# Nanobody variants against the ATP synthase epsilon chain

The target is the ATP synthase epsilon chain from Planctomycetota.

Target sequence: MVGLLRGKFQVVLLTPKAKLLEARVGSVVLPAHDGQMGILRNHCPTLAELGFGVMQVREIADRSDAFYIIEGGFVRISENHVTVLAYAVTTFEGKTAKEADLMVSHAQSVVAGQEYIRSQQESISRKKAEYIIQMAELAAVQSPEMTDQ

Starting nanobody, numbered sequentially along the chain: QVQLVESGGGLVQAGGSLRLSCAASGFTLGLYVTAWFRRAPGKEREFVAAITWTLGHTYYTDSVKGRFTISRDHAKNTVSLQMNSLRPEDTAVYYCARRPWRPGGARDEDFYYWGQGTRVTVSA

Modelled complex:
């Protein structure tokens, strides 16, 4: 509910090609170089290098939580503004249900060792496949849809 | 043929504990959310708890937080519900249910696969 907007801060997610998110949010988890970095309102000024992993964005005003695979980059935190500059991002945002299901199915095949023999497309690494599955599981159990009943 | 089979129900005194188990079989490769629902006499079936398979993210209805713990066992392909500090109002038939990772939700109609249920009775 909008009455819980206290403790919000601004987050922006950028790649060289696009701005993927700009919103007021309650929390962000980022894949820092040596582990996960959690960000809440009034986080100290920070400039940090990002690794490979899943960015989690929660308590976004008027929409569901968002999840992104970040493949390197930097984060700058100052005055309740968080700017994430990612070299590359993978996300389910903007994909149809069929497209998202194919991404997940392909990732599961890679993790299980059932690689496509006839594929002409670039294969994904096992590491990226594991993160696609992680991103899907995070998206599958979102707080607002699972808080009741 | 897909199956969900619950076990572990029974009669227990208030304050006691029970552990329910849900064995899954026949499911194709995929991402699933497994949940427990319960139906008390004269009430509609309600969500209790859910867990994801790979990461083990959990979610609980408010009335069971701190008393119930949902877990999964990859080796046995089971999902369990440890129920502690049981109360008479926990009396119900407990159902194991499963849905694909999309679309999300914790409502009865969001789940496609159901077990037959196991009865839990908590006496005063």

All structures and binding outcomes here are computed predictions, not measurements.

## CDR2 and the target helix around E137

Problem: Binder H57 rests against target L138. What does H57Y do?

Solution: The modelled interface improves greatly, and this variant becomes the parent sequence. Y57 keeps the L138 contact, packs against target Q134 and E137, and hydrogen-bonds to Q134. The pose shifts, giving up contacts with target M146. The longer, hydroxyl-tipped side chain probably spans the helix better.

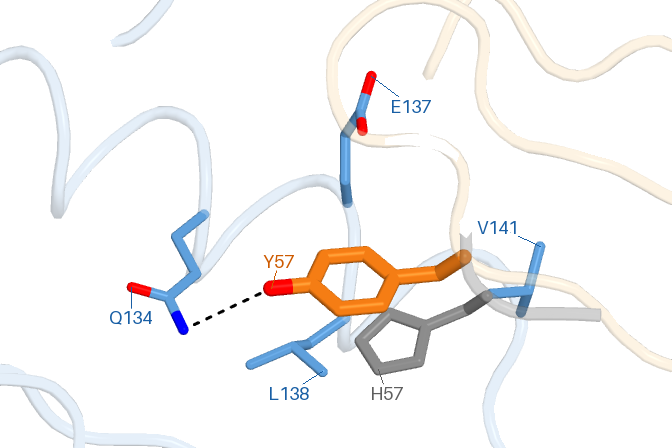
H57Y, with the old side chain gray, the new one orange, and target Q134, E137, L138 and V141 blue. Only one of the repeated predictions is pictured each time, with dashes for its possible hydrogen bonds; a bond that most other predictions lack is treated as absent in the text.

Problem: Binder W53 grazes target E137, while binder T54 hydrogen-bonds to it through both backbone and side chain. How does W53R/T54N fare?

Solution: It scores far below the parent sequence, with no reliable binding pose. The bonds to E137 may be disrupted, but this trial cannot separate the mutations.

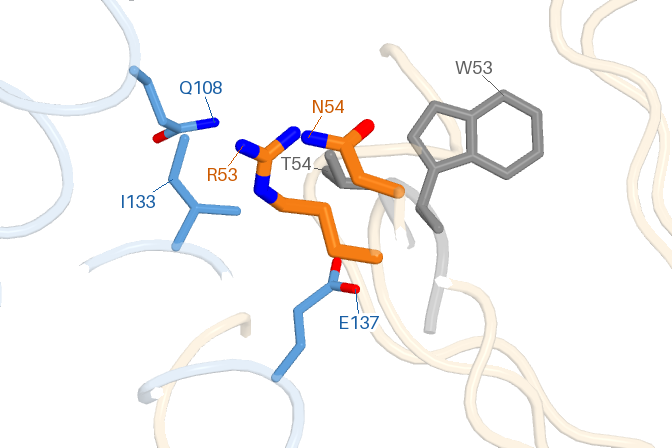
W53R/T54N overlaid on the parent pose, near target Q108, I133 and E137.

Problem: Binder Y57 lies across target Q134, E137 and L138. What follows from Y57V?

Solution: The modelled interface deteriorates sharply, and the nanobody's placement becomes uncertain. Valine has no hydroxyl for Q134 and is probably too short to cover this patch.

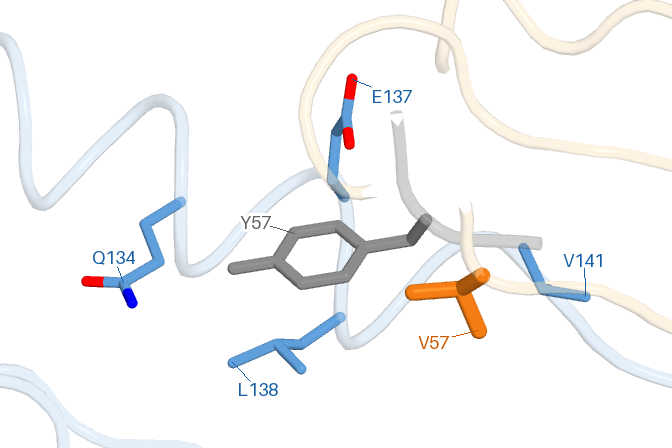
Y57V beside target Q134, E137, L138 and V141.

Problem: Binder L55 touches target I133, Q134 and E137, and its backbone bonds to E137. What is the effect of L55V?

Solution: The variant scores below the parent sequence. V55 keeps the backbone bond but loses I133, suggesting that hydrophobic reach matters.

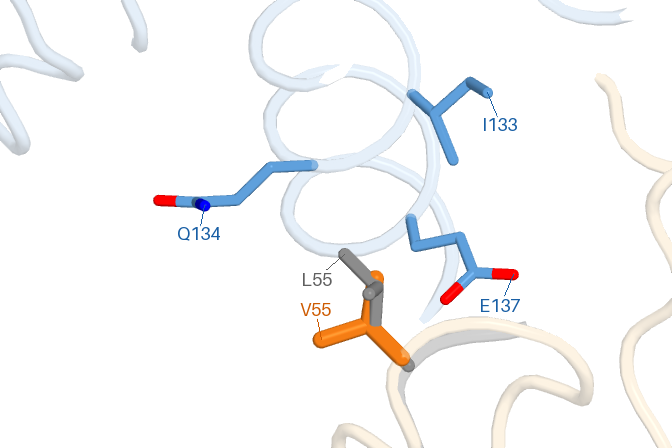
L55V with target I133, Q134 and E137.

Problem: Binder T52 hydrogen-bonds to target E137 and sits against target V141. What happens with T52R?

Solution: It scores far below the parent sequence. No dependable pose emerges, perhaps because arginine cannot fit so close to the helix.

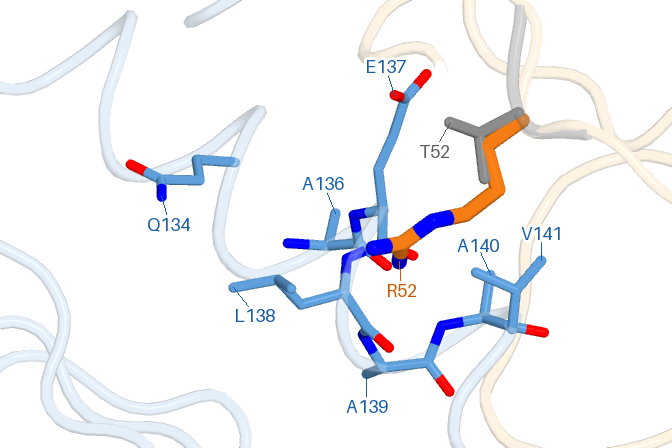
T52R placed on the parent pose, with target Q134 and A136 through V141.

Problem: Binder L55 meets target I133, Q134 and E137. How does L55G compare?

Solution: The modelled interface deteriorates greatly. G55 makes no lasting target contact, and the pose moves. Glycine removes the packing surface and may also loosen the loop that holds E137.

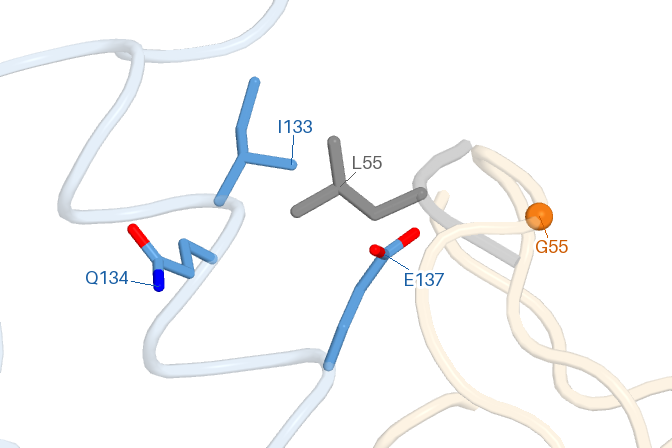
L55G next to target I133, Q134 and E137.

## Contacts across CDR1, CDR2 and CDR3

Problem: Binder L31 packs against target V104 and Q108, and binder R107 skims target S64, P144, E145 and T147. What does L31V/R107Y change?

Solution: It scores about level with the parent sequence and is not kept. V31 retains both contacts and adds target E137, while Y107 meets target M146. These contacts bring no evident net gain.

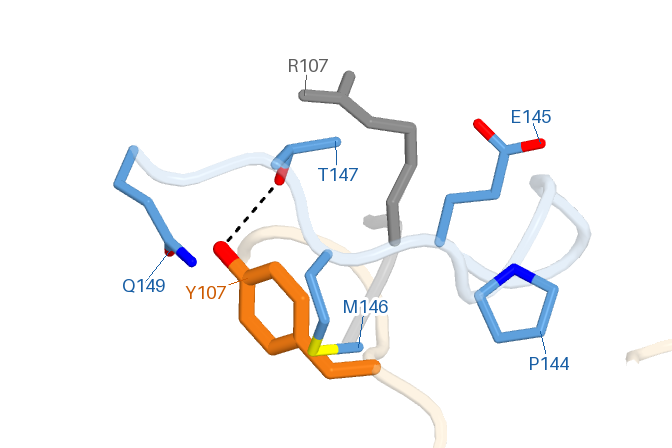
R107Y near target P144 through T147 and Q149, with the old binder overlaid on the new pose.

Problem: Binder T52 contacts target E137 and V141. What if T52A removes its hydroxyl?

Solution: The variant scores much the same, so the parent sequence stays. A52 still touches E137 but loses the hydrogen bond and V141, while binder A106 gains a backbone bond with target E145. The hydroxyl appears dispensable, or its loss is offset.

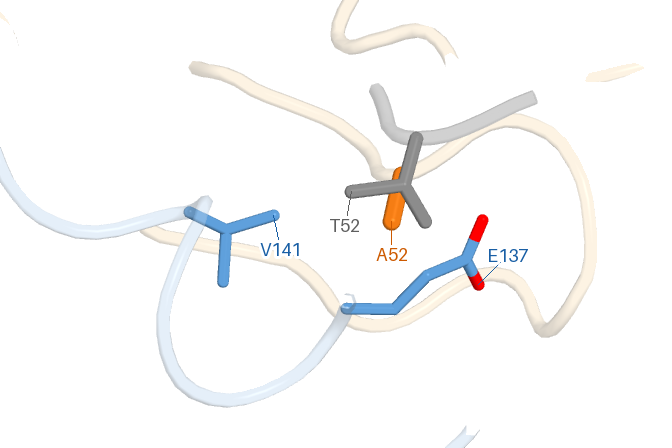
T52A beside target E137 and V141.

Problem: Binder W53 only brushes target E137. What does W53R do alone?

Solution: The modelled interface deteriorates severely, leaving no trustworthy pose. This mutation could therefore account for the W53R/T54N result. The sparse contacts do not explain why, though tryptophan may support the loop's shape.

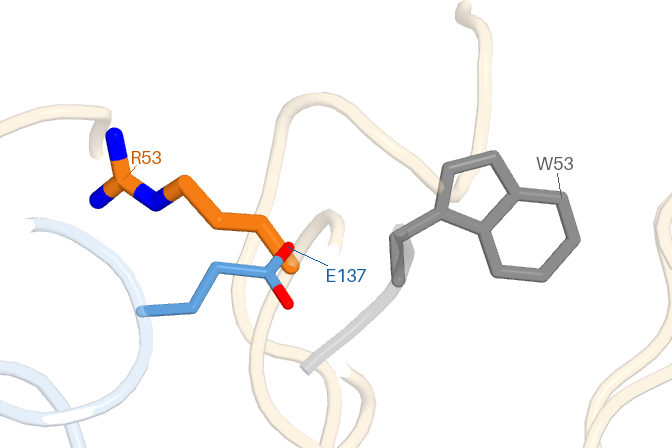
W53R superimposed on the parent pose, by target E137.

Problem: In CDR3, binder P103 lies against target A97 and A100. How does P103L fare?

Solution: It scores above the parent sequence and is carried forward. L103 has no persistent target contact, so direct packing does not explain the gain. Replacing proline may let the loop settle differently.

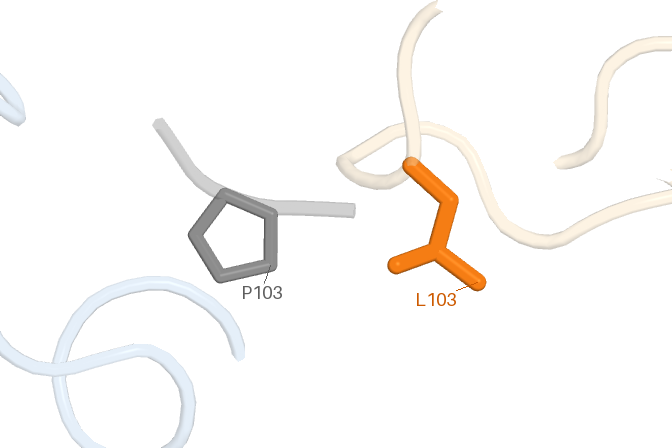
P103L with the old binder overlaid on the new pose, and no target residue near enough to draw.

Problem: Binder T52 bonds to target E137 and touches target V141. What comes of another polar side chain, in T52N?

Solution: The variant scores far below the parent sequence and cannot be placed reliably. Since alanine is tolerated and arginine is not, size probably matters more here than polarity.

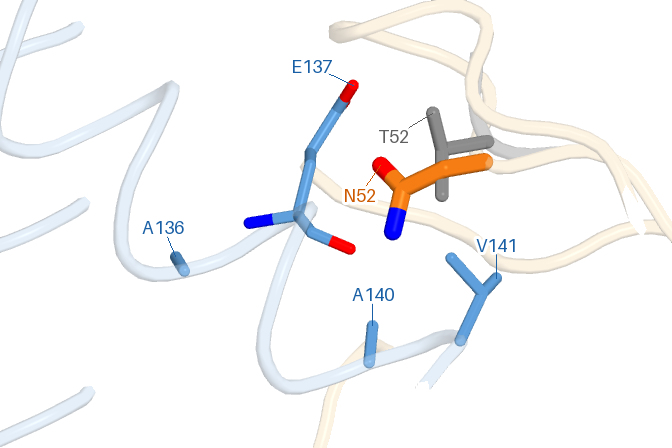
T52N set on the parent pose, with target A136, E137, A140 and V141.

Problem: Binder T54 hydrogen-bonds to target E137, and binder R99 to the backbone of target A140. What does T54Y/R99I do?

Solution: The modelled interface deteriorates drastically, with no convincing pose. Tyrosine may crowd E137, and isoleucine's side chain cannot donate a hydrogen bond; either or both could be responsible.

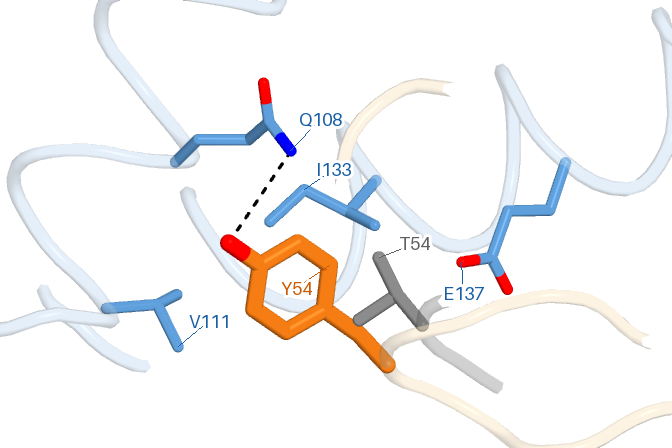
T54Y among target Q108, V111, I133 and E137.

Problem: Binder L31 now touches target V104, Q108, I133 and E137, and binder L55 touches target Q134 and E137. How does L31I/L55I compare?

Solution: It scores below the parent sequence. I31 keeps the same partners, I55 trades Q134 for I133, and the pose shifts. Branching near the backbone may fit less well at one or both sites, despite added contacts elsewhere.

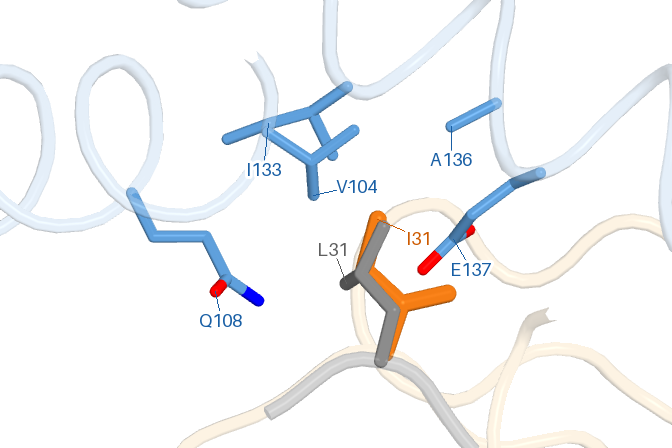
L31I with target V104, Q108, I133, A136 and E137.

Problem: Binder R102 leans on target A97. What is the effect of R102I?

Solution: The modelled interface holds roughly steady, and the mutation is not retained. I102 also touches A97, suggesting that this contact needs no charge.

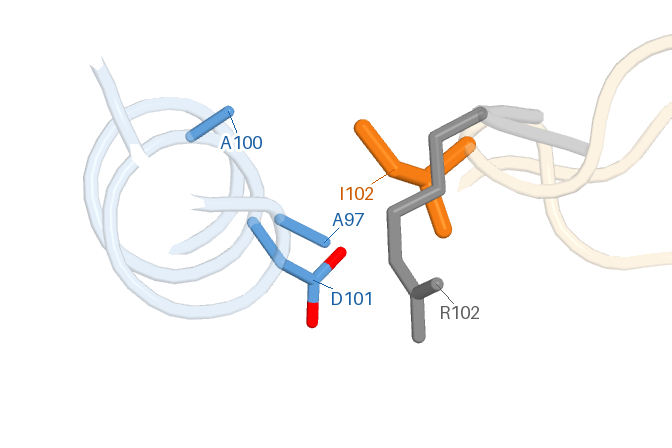
R102I near target A97, A100 and D101.

Problem: Binder L31 contacts target V104, Q108, I133 and E137. Binder W101 nestles among target F92, A100, V104 and A136 and hydrogen-bonds to D101. What happens with L31R/W101I?

Solution: The pair scores below the parent sequence. In a shifted pose, R31 hydrogen-bonds to target S105, and I101 only grazes target V104, A136 and A140. Lost hydrophobic packing is the likely cost, though neither mutation is isolated.

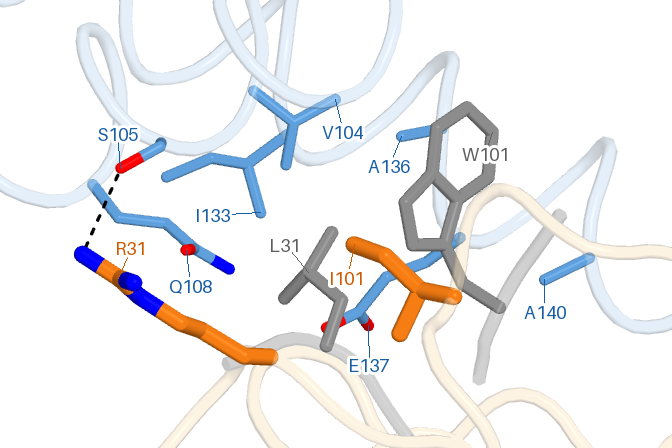
L31R/W101I with target V104, S105, Q108, I133, A136, E137 and A140.

## The CDR2 and CDR3 loop tips

Problem: Binder L55 packs against target Q134 and E137, while binder G104 has no stable target partner. What does L55F/G104R do?

Solution: The modelled interface improves, and both mutations join the parent sequence. F55 covers target I133 and Q134 and keeps its backbone bond to E137, while R104 reaches target Q142. Binder W53 gains a backbone bond to E137, and binder L31 loses target Q108. Added packing at either mutated site could explain the gain.

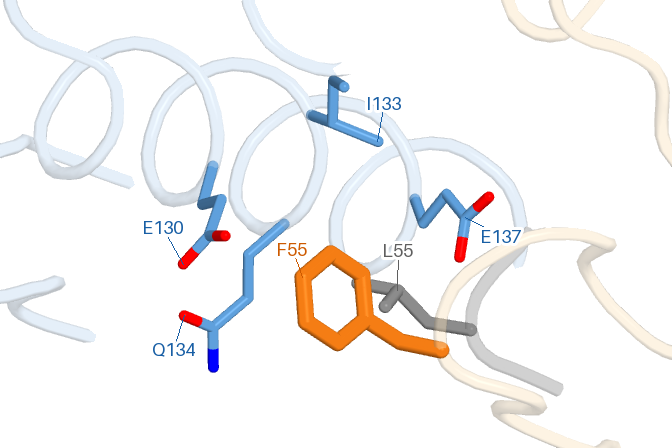
L55F beside target E130, I133, Q134 and E137.

Problem: Binder T52 contacts target E137 and V141, and binder F55 rests on target I133 and Q134. How does T52H/F55R fare?

Solution: It scores far below the parent sequence, without a well-defined pose. Crowding by histidine would fit the other results at position 52, but losing the F55 ring may contribute.

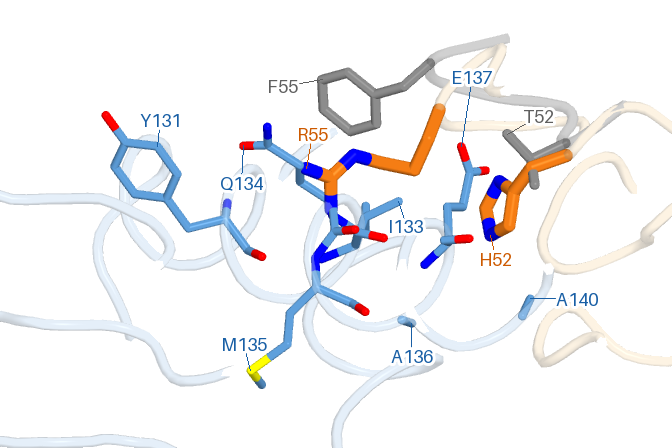
T52H/F55R overlaid on the parent pose, with target Y131, I133 through E137, and A140.

## The whole interface

The best design carries L55F/H57Y/P103L/G104R. It scores far above the start and has a confidently predicted interface.

Final sequence: QVQLVESGGGLVQAGGSLRLSCAASGFTLGLYVTAWFRRAPGKEREFVAAITWTFGYTYYTDSVKGRFTISRDHAKNTVSLQMNSLRPEDTAVYYCARRPWRLRGARDEDFYYWGQGTRVTVSA

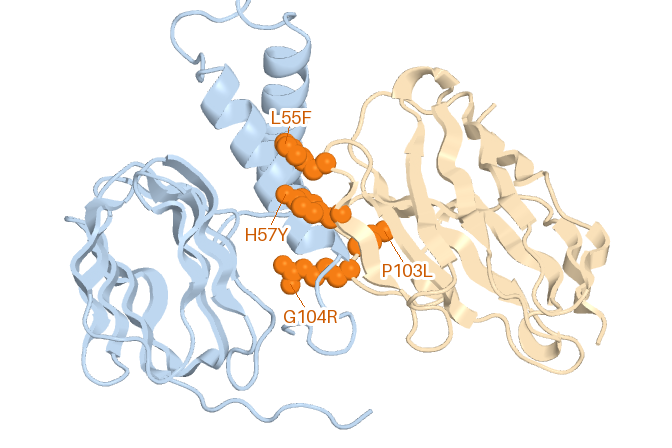
The final complex, with the target pale blue, the binder pale orange and the mutated side chains as orange spheres.

The predictions favor a CDR2 that surrounds target E137 with hydrogen bonds, from the side chains of binder T52 and T54 and the backbone of positions 53 to 55. Within that loop they favor a small residue at 52, tryptophan at 53, leucine or phenylalanine at 55, and tyrosine at 57 to reach target Q134.

Elsewhere, binder L31 and W101 provide hydrophobic packing around target V104, while binder G30 and R99 hydrogen-bond to target Q108 and A140, respectively. Leucine is preferred to proline at binder position 103, and F55 and R104 are supported only as a pair.

The predictions argue against binder residues larger than threonine at 52, arginine at 53, short side chains at 55 or 57, and giving up the packing of L31 and W101 together.